# A nanobody against a phosphopantetheine-binding protein

The starting design was a 121-residue nanobody (VHH) set against a largely helical face of its target, a phosphopantetheine-binding protein from Actinomycetes.

Target: MERQDLRSVVVAAVTDVLAEEPVDDDAADLREQGMTSVEMVSLLMALEDELGIAIPDDLLDPQNFASLERIVATVSPLVAR

Starting nanobody: QVQLVESGGGLVQPGGSLRLSCAASGIASSGNIMGWYRQAPGKQRELVARSGNPPSTRYADSVKGRFTISRDNDKSTVYLQMNSLKPEDTAVYYCNIILFYPGSWDSDVSWGQGTQVTVSS

Predicted complex (target, then binder):
Amino acid sequence: MERQDLRSVVVAAVTDVLAEEPVDDDAADLREQGMTSVEMVSLLMALEDELGIAIPDDLLDPQNFASLERIVATVSPLVAR
Amino acid sequence: QVQLVESGGGLVQPGGSLRLSCAASGIASSGNIMGWYRQAPGKQRELVARSGNPPSTRYADSVKGRFTISRDNDKSTVYLQMNSLKPEDTAVYYCNIILFYPGSWDSDVSWGQGTQVTVSS
């Protein structure tokens, strides 16, 4: 999966969880856009389901899901097969 | 803060079944993930199964179809039903919980002390 295609999947998942599109700044902190603990769990599990991956326990850190760019960086190695 | 009490480990013959329980107290966040991990001697700890709140589940490939994670939110307890046990399932099984705190940029991870599962062959 190309990185731009992966980003589109991530944006769709975040949009669904937040019920609105994230701001057009991949470094922007999603927690400041209304992401709470419930949304963060929903996002993590949605990404695993949508991408067909299992995110390792050592990557289940809120910092890894704090922005679009962080999420893409976190899941990119997991989908490279 | 969160205290985890594990139970249900033991010795069982190949093909047998065990049910692990992990009761949590002091959960302060609606968004959390409870999971079961295992570690065999000389091996790295590996994910076995996890259950999210809101409801969702994930399994390691090696246990799919044999193990079932379930959750009783009223009792803050996660269960692992282990069927068709094999000698390679022998390990210390650990329960954990990951709490994501609303309004903060942090999480808290708590682990149980572990319970031994031995499948004799």
């Amino acid at each position: 999966m190309e990185r731009q295609d992966l980003r589109s999947v991530v944006v769709a998942a975040v949009t669904d969880v937040l019920a609105e599109e994230p701001v057009d700044d991949d470094a922007a902190d999603l927690r400041e856009q209304g992401m709470t603990s419930v949304e963060m769990v929903s996002l993590l599990m949605a990404l695993e389901d949508e991408l067909g991956i299992a995110i390792p326990d050592d990557l289940l850190d809120p910092q890894n899901f704090a922005s679009l760019e962080r999420i893409v960086a976190t899941v990119s190695p997991l989908v490279a097969r | 803060q969160v205290q985890l009490v594990e139970s249900g480990g033991g010795l069982v013959q190949p093909g047998g079944s065990l049910r692990l329980s992990c009761a949590a107290s002091g959960i302060a966040s609606s968004g959390n993930i409870m999971g079961w991990y295992r570690q065999a001697p000389g091996k790295q700890r590996e994910l076995v199964a996890r259950s999210g709140n809101p409801p969702s589940t994930r399994y390691a490939d090696s246990v799919k179809g044999r193990f079932t994670i379930s959750r009783d939110n009223d009792k803050s307890t996660v269960y692992l039903q282990m069927n068709s046990l094999k000698p390679e399932d022998t390990a210390v099984y650990y329960c954990n919980i990951i709490l994501f705190y609303p309004g903060s940029w942090d999480s808290d991870v708590s682990w149980g002390q572990g319970t031994q599962v031995t499948v004799s062959s």

All structures, and all judgments of whether a swap helped, harmed or preserved binding, were computed rather than measured. Numbering is sequential along each chain, with no antibody scheme applied, and residues are the binder's unless assigned to the target.

In CDR1, S29 and the backbone of G31 hydrogen-bonded to target S37, while I33 lay against target V41 and L44. In CDR2, R50 formed a salt bridge with target E48 and a hydrogen bond to the backbone of target I55. CDR3 placed F100 among target S37, M40, V41 and P62, and W105 against target D29 and R31. Framework residues Y37 and R45 met target D57.

Each candidate was built from, and compared with, the best design so far, called the reference.

## Polar contacts across the three loops

Assessment of G31H/R50W/N53Q suggested far poorer binding, and the candidate could not be placed reliably on the target. N53 had only grazed target V41, whereas R50 had paired with target E48. Neutral tryptophan cannot form that salt bridge, a likely cost, though the swaps were not separated.

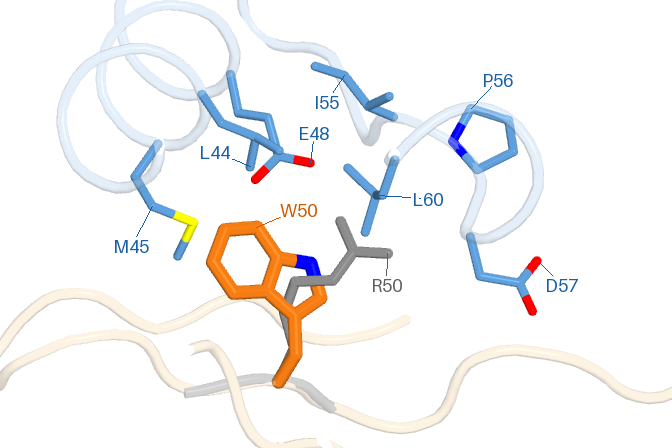
R50W overlaid on the reference pose near target E48, I55 and D57, with the old side chain gray, the new one orange and target residues blue. Each close-up shows one of several predicted models, with close polar atoms joined by dashes; the description keeps to bonds found in a majority of the models.

Between G31K/P102N/D106Y and the reference, the predicted advantage went to the reference. G31 and P102 had both met target S37, and D106 had brushed target P62. With no trustworthy pose for the candidate, the loss could not be traced to any one swap.

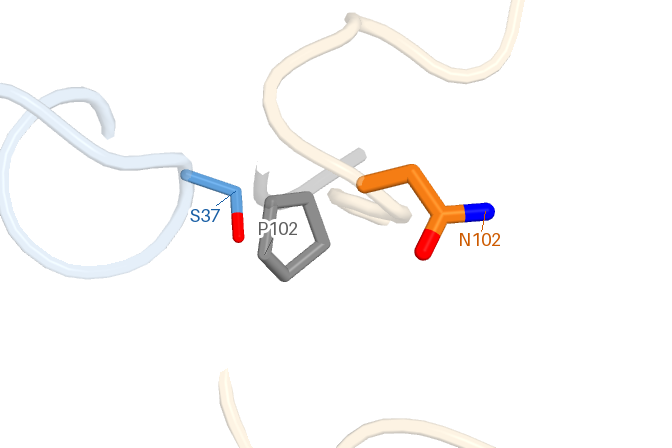
P102N beside target S37.

Carrying S30L/R50N/S104G, the nanobody was predicted to be a weaker binder, and its placement was uncertain. Both serines had been marginal to the interface. Suspicion therefore fell on position 50, where asparagine lacks the reach and charge that arginine had offered target E48.

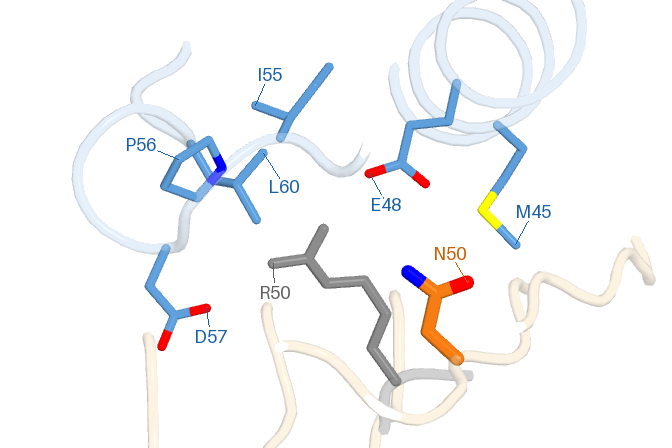
R50N near target E48, I55 and D57.

After S29T/S30K/R58E, the interface was expected to be far less stable, and no dependable pose emerged. S29 had bonded to target S37, and R58 to the backbone of target I53. A glutamate at 58 may have been repelled by nearby target E48, but the CDR1 swaps could also have contributed.

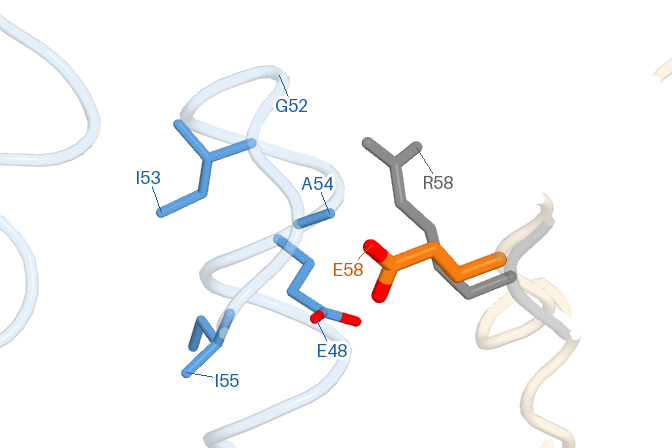
R58E overlaid on the reference pose near target E48, I53 and A54.

## Around target S37

Evaluating G31P suggested essentially unchanged binding, so the starting design remained the reference. Proline traded glycine's backbone hydrogen bond to target S37 for packing against target S37 and V38. Elsewhere, W105 reached target M35 and T36 while P102 left target S37. The gains and losses apparently balanced.

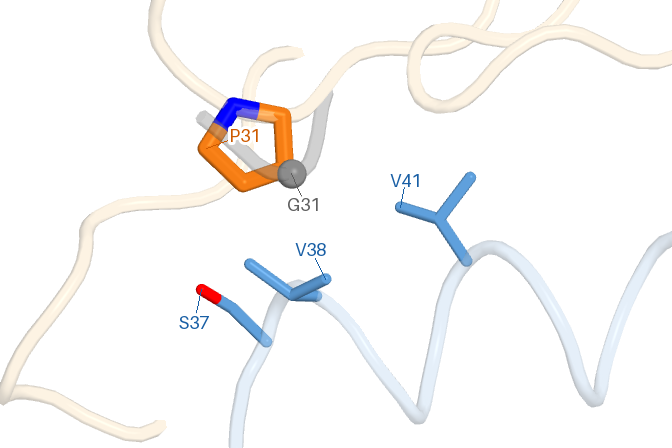
G31P beside target S37, V38 and V41.

Set against F100N, the reference held the advantage in computed binding. The phenyl ring had covered a mostly nonpolar patch formed by target S37, M40, V41 and P62, and without it no reliable pose was found. A small polar amide was presumably a poor substitute for that broad hydrophobic surface.

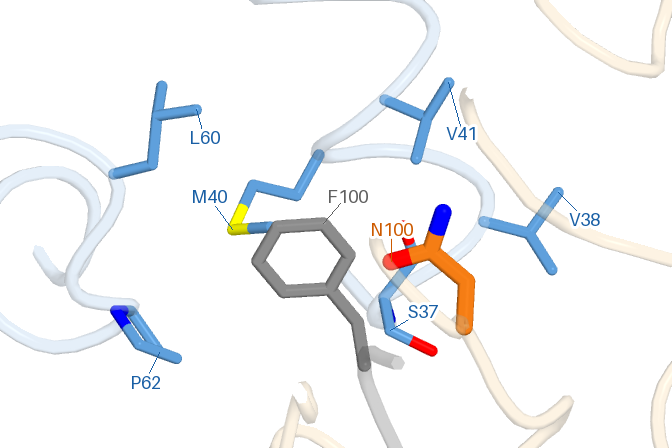
F100N among target S37, M40, V41 and P62.

With P102D, the nanobody was predicted to bind more strongly, and it became the reference. Proline had simply rested against target S37. Aspartate packed against target T36 too, and hydrogen-bonded to both the side chain and backbone of target S37. That serine lies at the start of a helix, where exposed backbone amides tend to welcome a carboxylate, which may explain the gain. W105 also picked up target M35 and T36, and a hydrogen bond to the backbone of target P62.

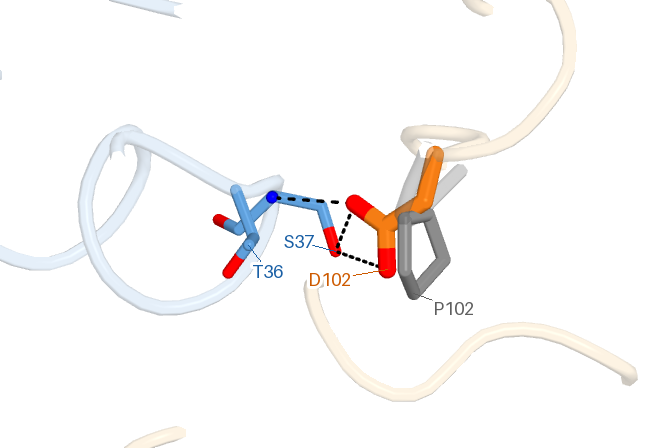
P102D beside target T36 and S37.

## Along the target helix from V41 to E48

The modelled interface after S56N/R58S/D106S was plausibly more stable, and all three swaps were kept. N56 preserved the packing against target M45. R58, which by then leaned on target E48, gave way to a serine that scarcely reached it, and position 106 stayed peripheral. W105 added target S37 and Q63, while P54 lost target V38 and V41. No single swap could be credited.

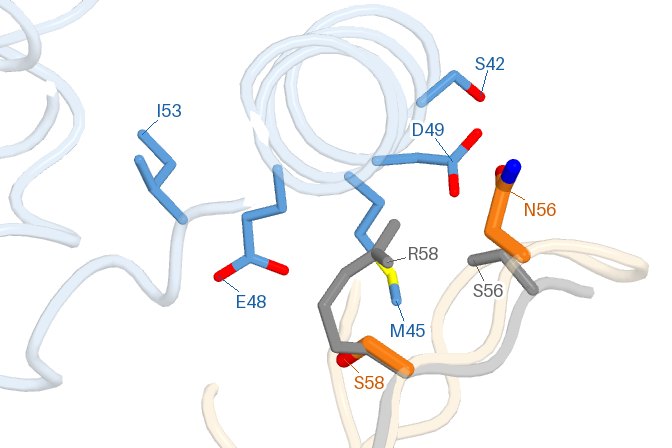
R58S and S56N near target M45, E48 and D49.

Calculations on R50L/I98L/D102E pointed to far poorer binding, with no credible pose. Leucine could not replace the salt bridges R50 then made with target E48 and D57, and the longer glutamate may have spoiled the fit at target S37. I98 had made only glancing contact with target D57 and L60.

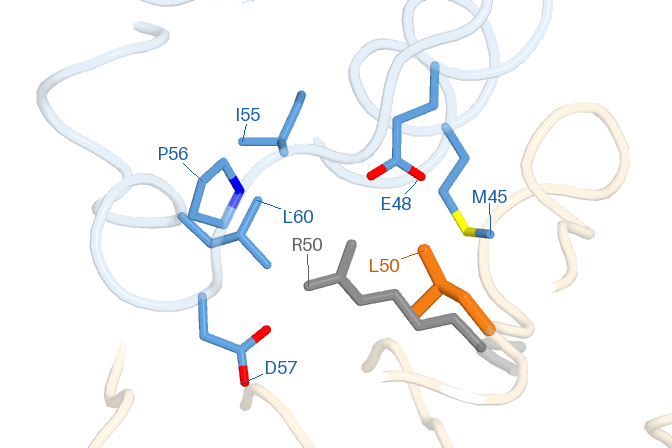
R50L overlaid on the reference pose near target E48, I55 and D57.

G31V/G52Y/V109T took the predicted advantage over the reference and replaced it. Where G52 had hardly met the helix, tyrosine lay across target V41, L44 and M45 and hydrogen-bonded to target E48. A ring tipped with a hydroxyl suits a nonpolar patch bordered by an acid, making this the likeliest contributor, though it was not isolated. V31 packed against target S37 in place of the backbone bond, and position 109 had no lasting contact before or after. Y37 and R50 gave up their polar links to target D57.

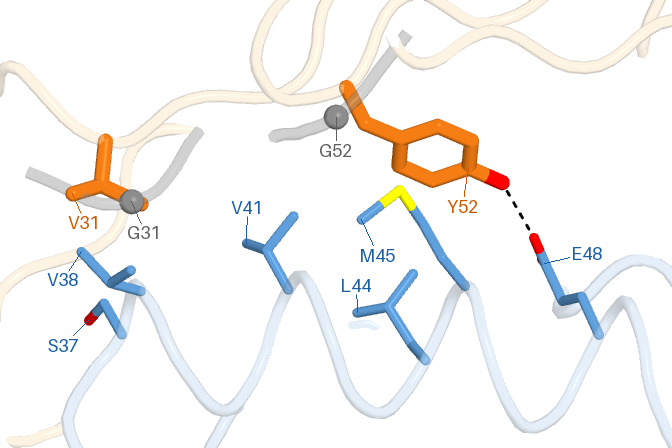
G52Y and G31V along target S37, V41, L44, M45 and E48.

Bearing I33V/N56G/S106D, the nanobody was expected to bind more weakly than the reference. The shorter V33 lost target L44, and G56 retained little contact with target M45, while position 106 still only skimmed target P62. New packing by P54 and F100 apparently did not make up for the trimmed side chains.

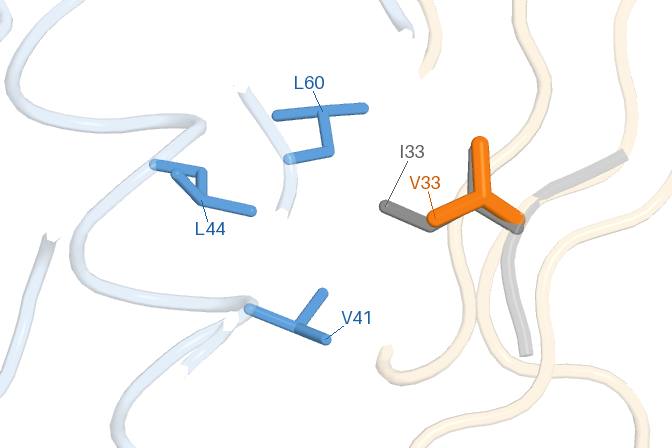
I33V near target V41, L44 and L60.

Y52M/N53Q/S106G left an interface computed to be less stable. Methionine still covered target V41, L44 and M45 but lacked the hydrogen bond to target E48. Since the other two positions had made only faint contacts, this hinted that tyrosine supplied more than hydrophobic bulk.

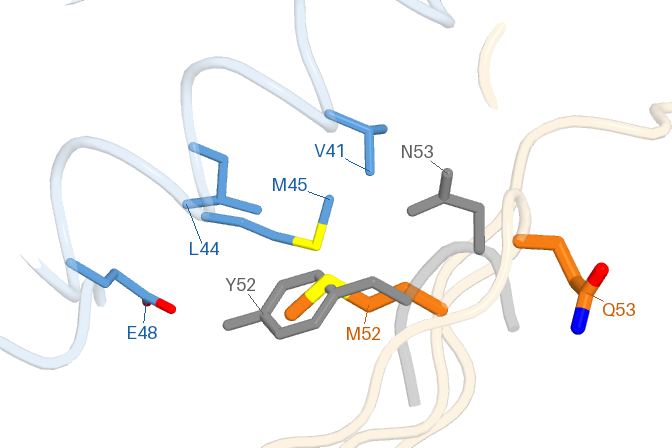
Y52M and N53Q near target V41, L44, M45 and E48.

Assessing P54E suggested about the same binding, and the swap was not kept. Neither residue made a persistent contact from this part of CDR2, so the added charge probably had little to act on.

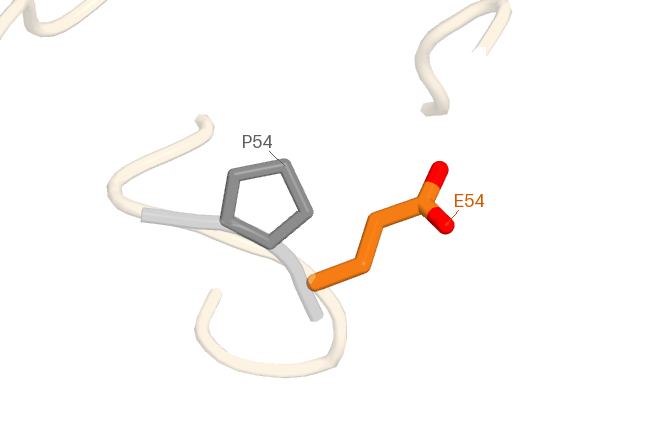
P54E, with no target residue close enough to be drawn.

## Target S37 and the acidic patch at E48 and D57

V31T/M34W/I98V against the reference was a predicted tie, and the reference stood. T31 added a hydrogen bond to target S37, V98 kept target L60 but lost target D57, and W34 made no steady contact. N96 gained a hydrogen bond to target D57. Extra hydrogen bonds thus did not guarantee a better result.

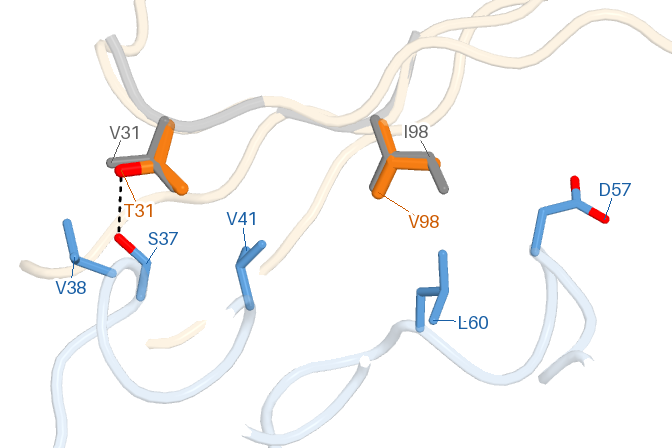
V31T and I98V near target S37, D57 and L60.

Carrying R50T/N53Y/D102H, the nanobody was predicted to be a far weaker binder, and its position on the target was unresolved. It had lost both the arginine facing target E48 and the aspartate facing target S37. Those losses could have masked any effect of the bulky Y53 near target V41 and M45.

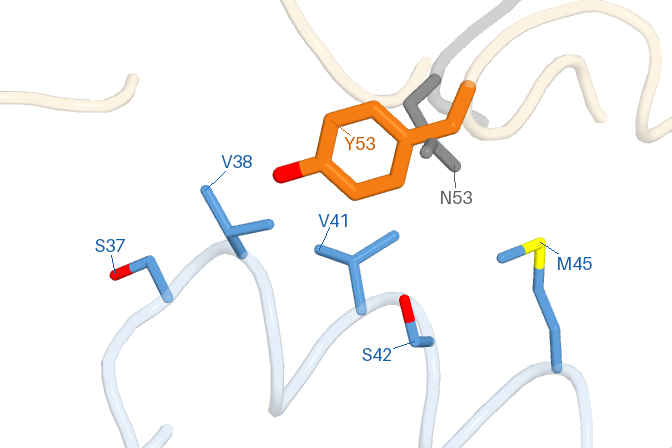
N53Y overlaid on the reference pose near target V38, V41 and M45.

After R50S alone, the modelled interface was far less stable. Serine held no lasting contact, forfeiting both the salt bridge to target E48 and the bond to the backbone of target I55. This isolated the importance of R50 and supported the inference that its removal had hurt the earlier candidates.

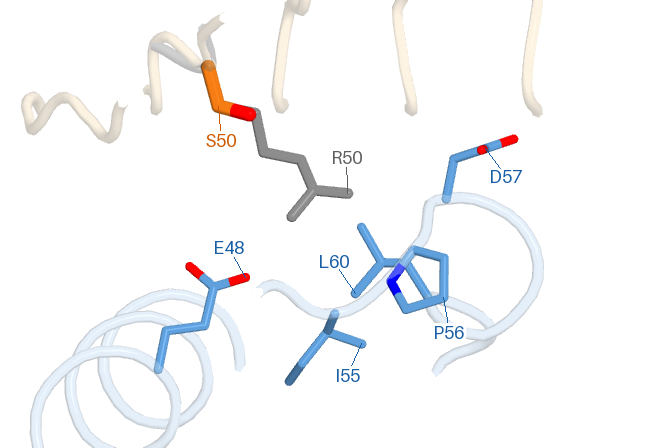
R50S near target E48, I55 and D57.

## The margins of the interface

Evaluation of S30R/L99Q/Y101F suggested better binding, and this candidate became the reference. Positions 30 and 99 had no steady contact before or after, and F101 only brushed target S37, as tyrosine had. Neighbouring F100 gained packing against target L60, but the swapped residues' own contacts did not explain the improvement.

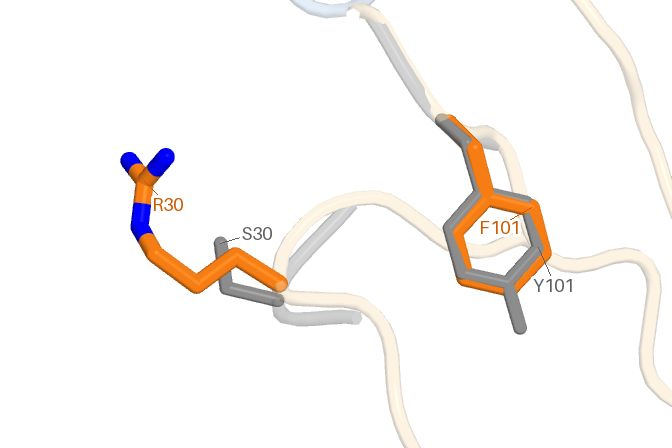
Y101F and S30R, with no target residue near enough to be drawn.

Compared with the reference, M34W/P55R/G103S had the advantage in predicted binding and was adopted. None of these positions engaged the target steadily, so the effect may have been indirect. I33 gained packing against target V41 as Y52 and F100 lost it, Y52 settled against target E48, and N96 bonded to target D57. That bond had also accompanied M34W in the earlier tie, so it was not a sufficient explanation.

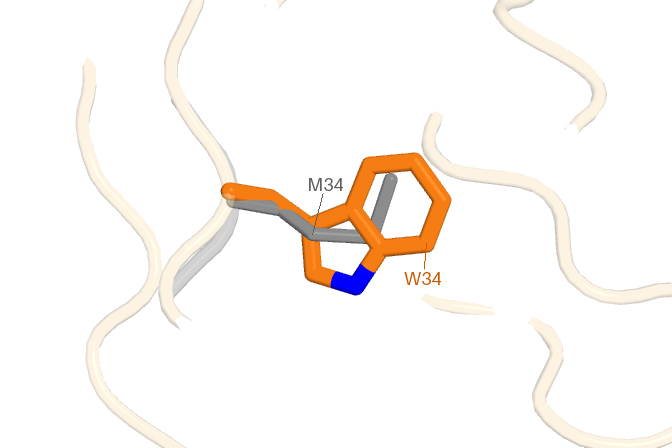
M34W, with no target residue within drawing distance.

## The interface as a whole

The best design combined S30R/G31V/M34W/G52Y/P55R/S56N/R58S/L99Q/Y101F/P102D/G103S/D106S/V109T. It was predicted to bind far better than the start, through a confidently modelled interface.

Final nanobody: QVQLVESGGGLVQPGGSLRLSCAASGIASRVNIWGWYRQAPGKQRELVARSYNPRNTSYADSVKGRFTISRDNDKSTVYLQMNSLKPEDTAVYYCNIIQFFDSSWSSDTSWGQGTQVTVSS

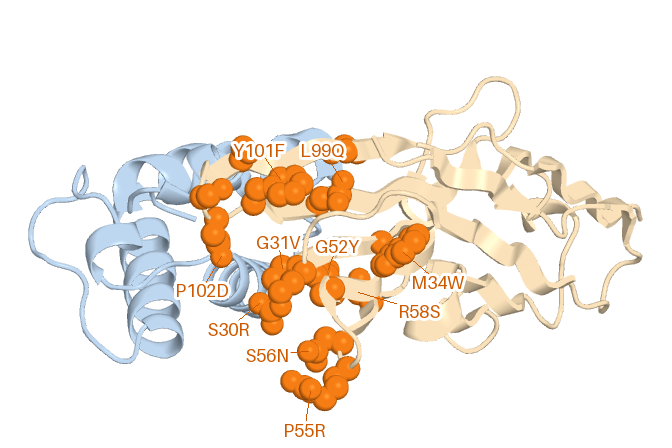
The final complex, with the target pale blue, the binder pale orange and side chains that differ from the start as orange spheres.

The predictions favored, most clearly, arginine at 50, long and charged enough to engage target E48 and the backbone of target I55. They also favored aspartate at 102, bonding to target S37 at the other end of the helix.

Between these polar anchors they favored substantial side chains: phenylalanine at 100 against target M40, L60 and P62 and, on the evidence of combined swaps, isoleucine at 33 and tyrosine at 52 along target V41, L44 and M45, with the tyrosine also bonding to target E48. W105, spanning target R31, M35, T36, M40, P62 and Q63, appeared important but was never swapped.

The changes to avoid were replacing R50, putting a small polar residue at 100 and, less certainly, replacing D102, trimming positions 33 and 56, or placing an acid at 58. Position 31 accepted proline, valine or threonine, and position 54 accepted glutamate, leaving some room for variation at both.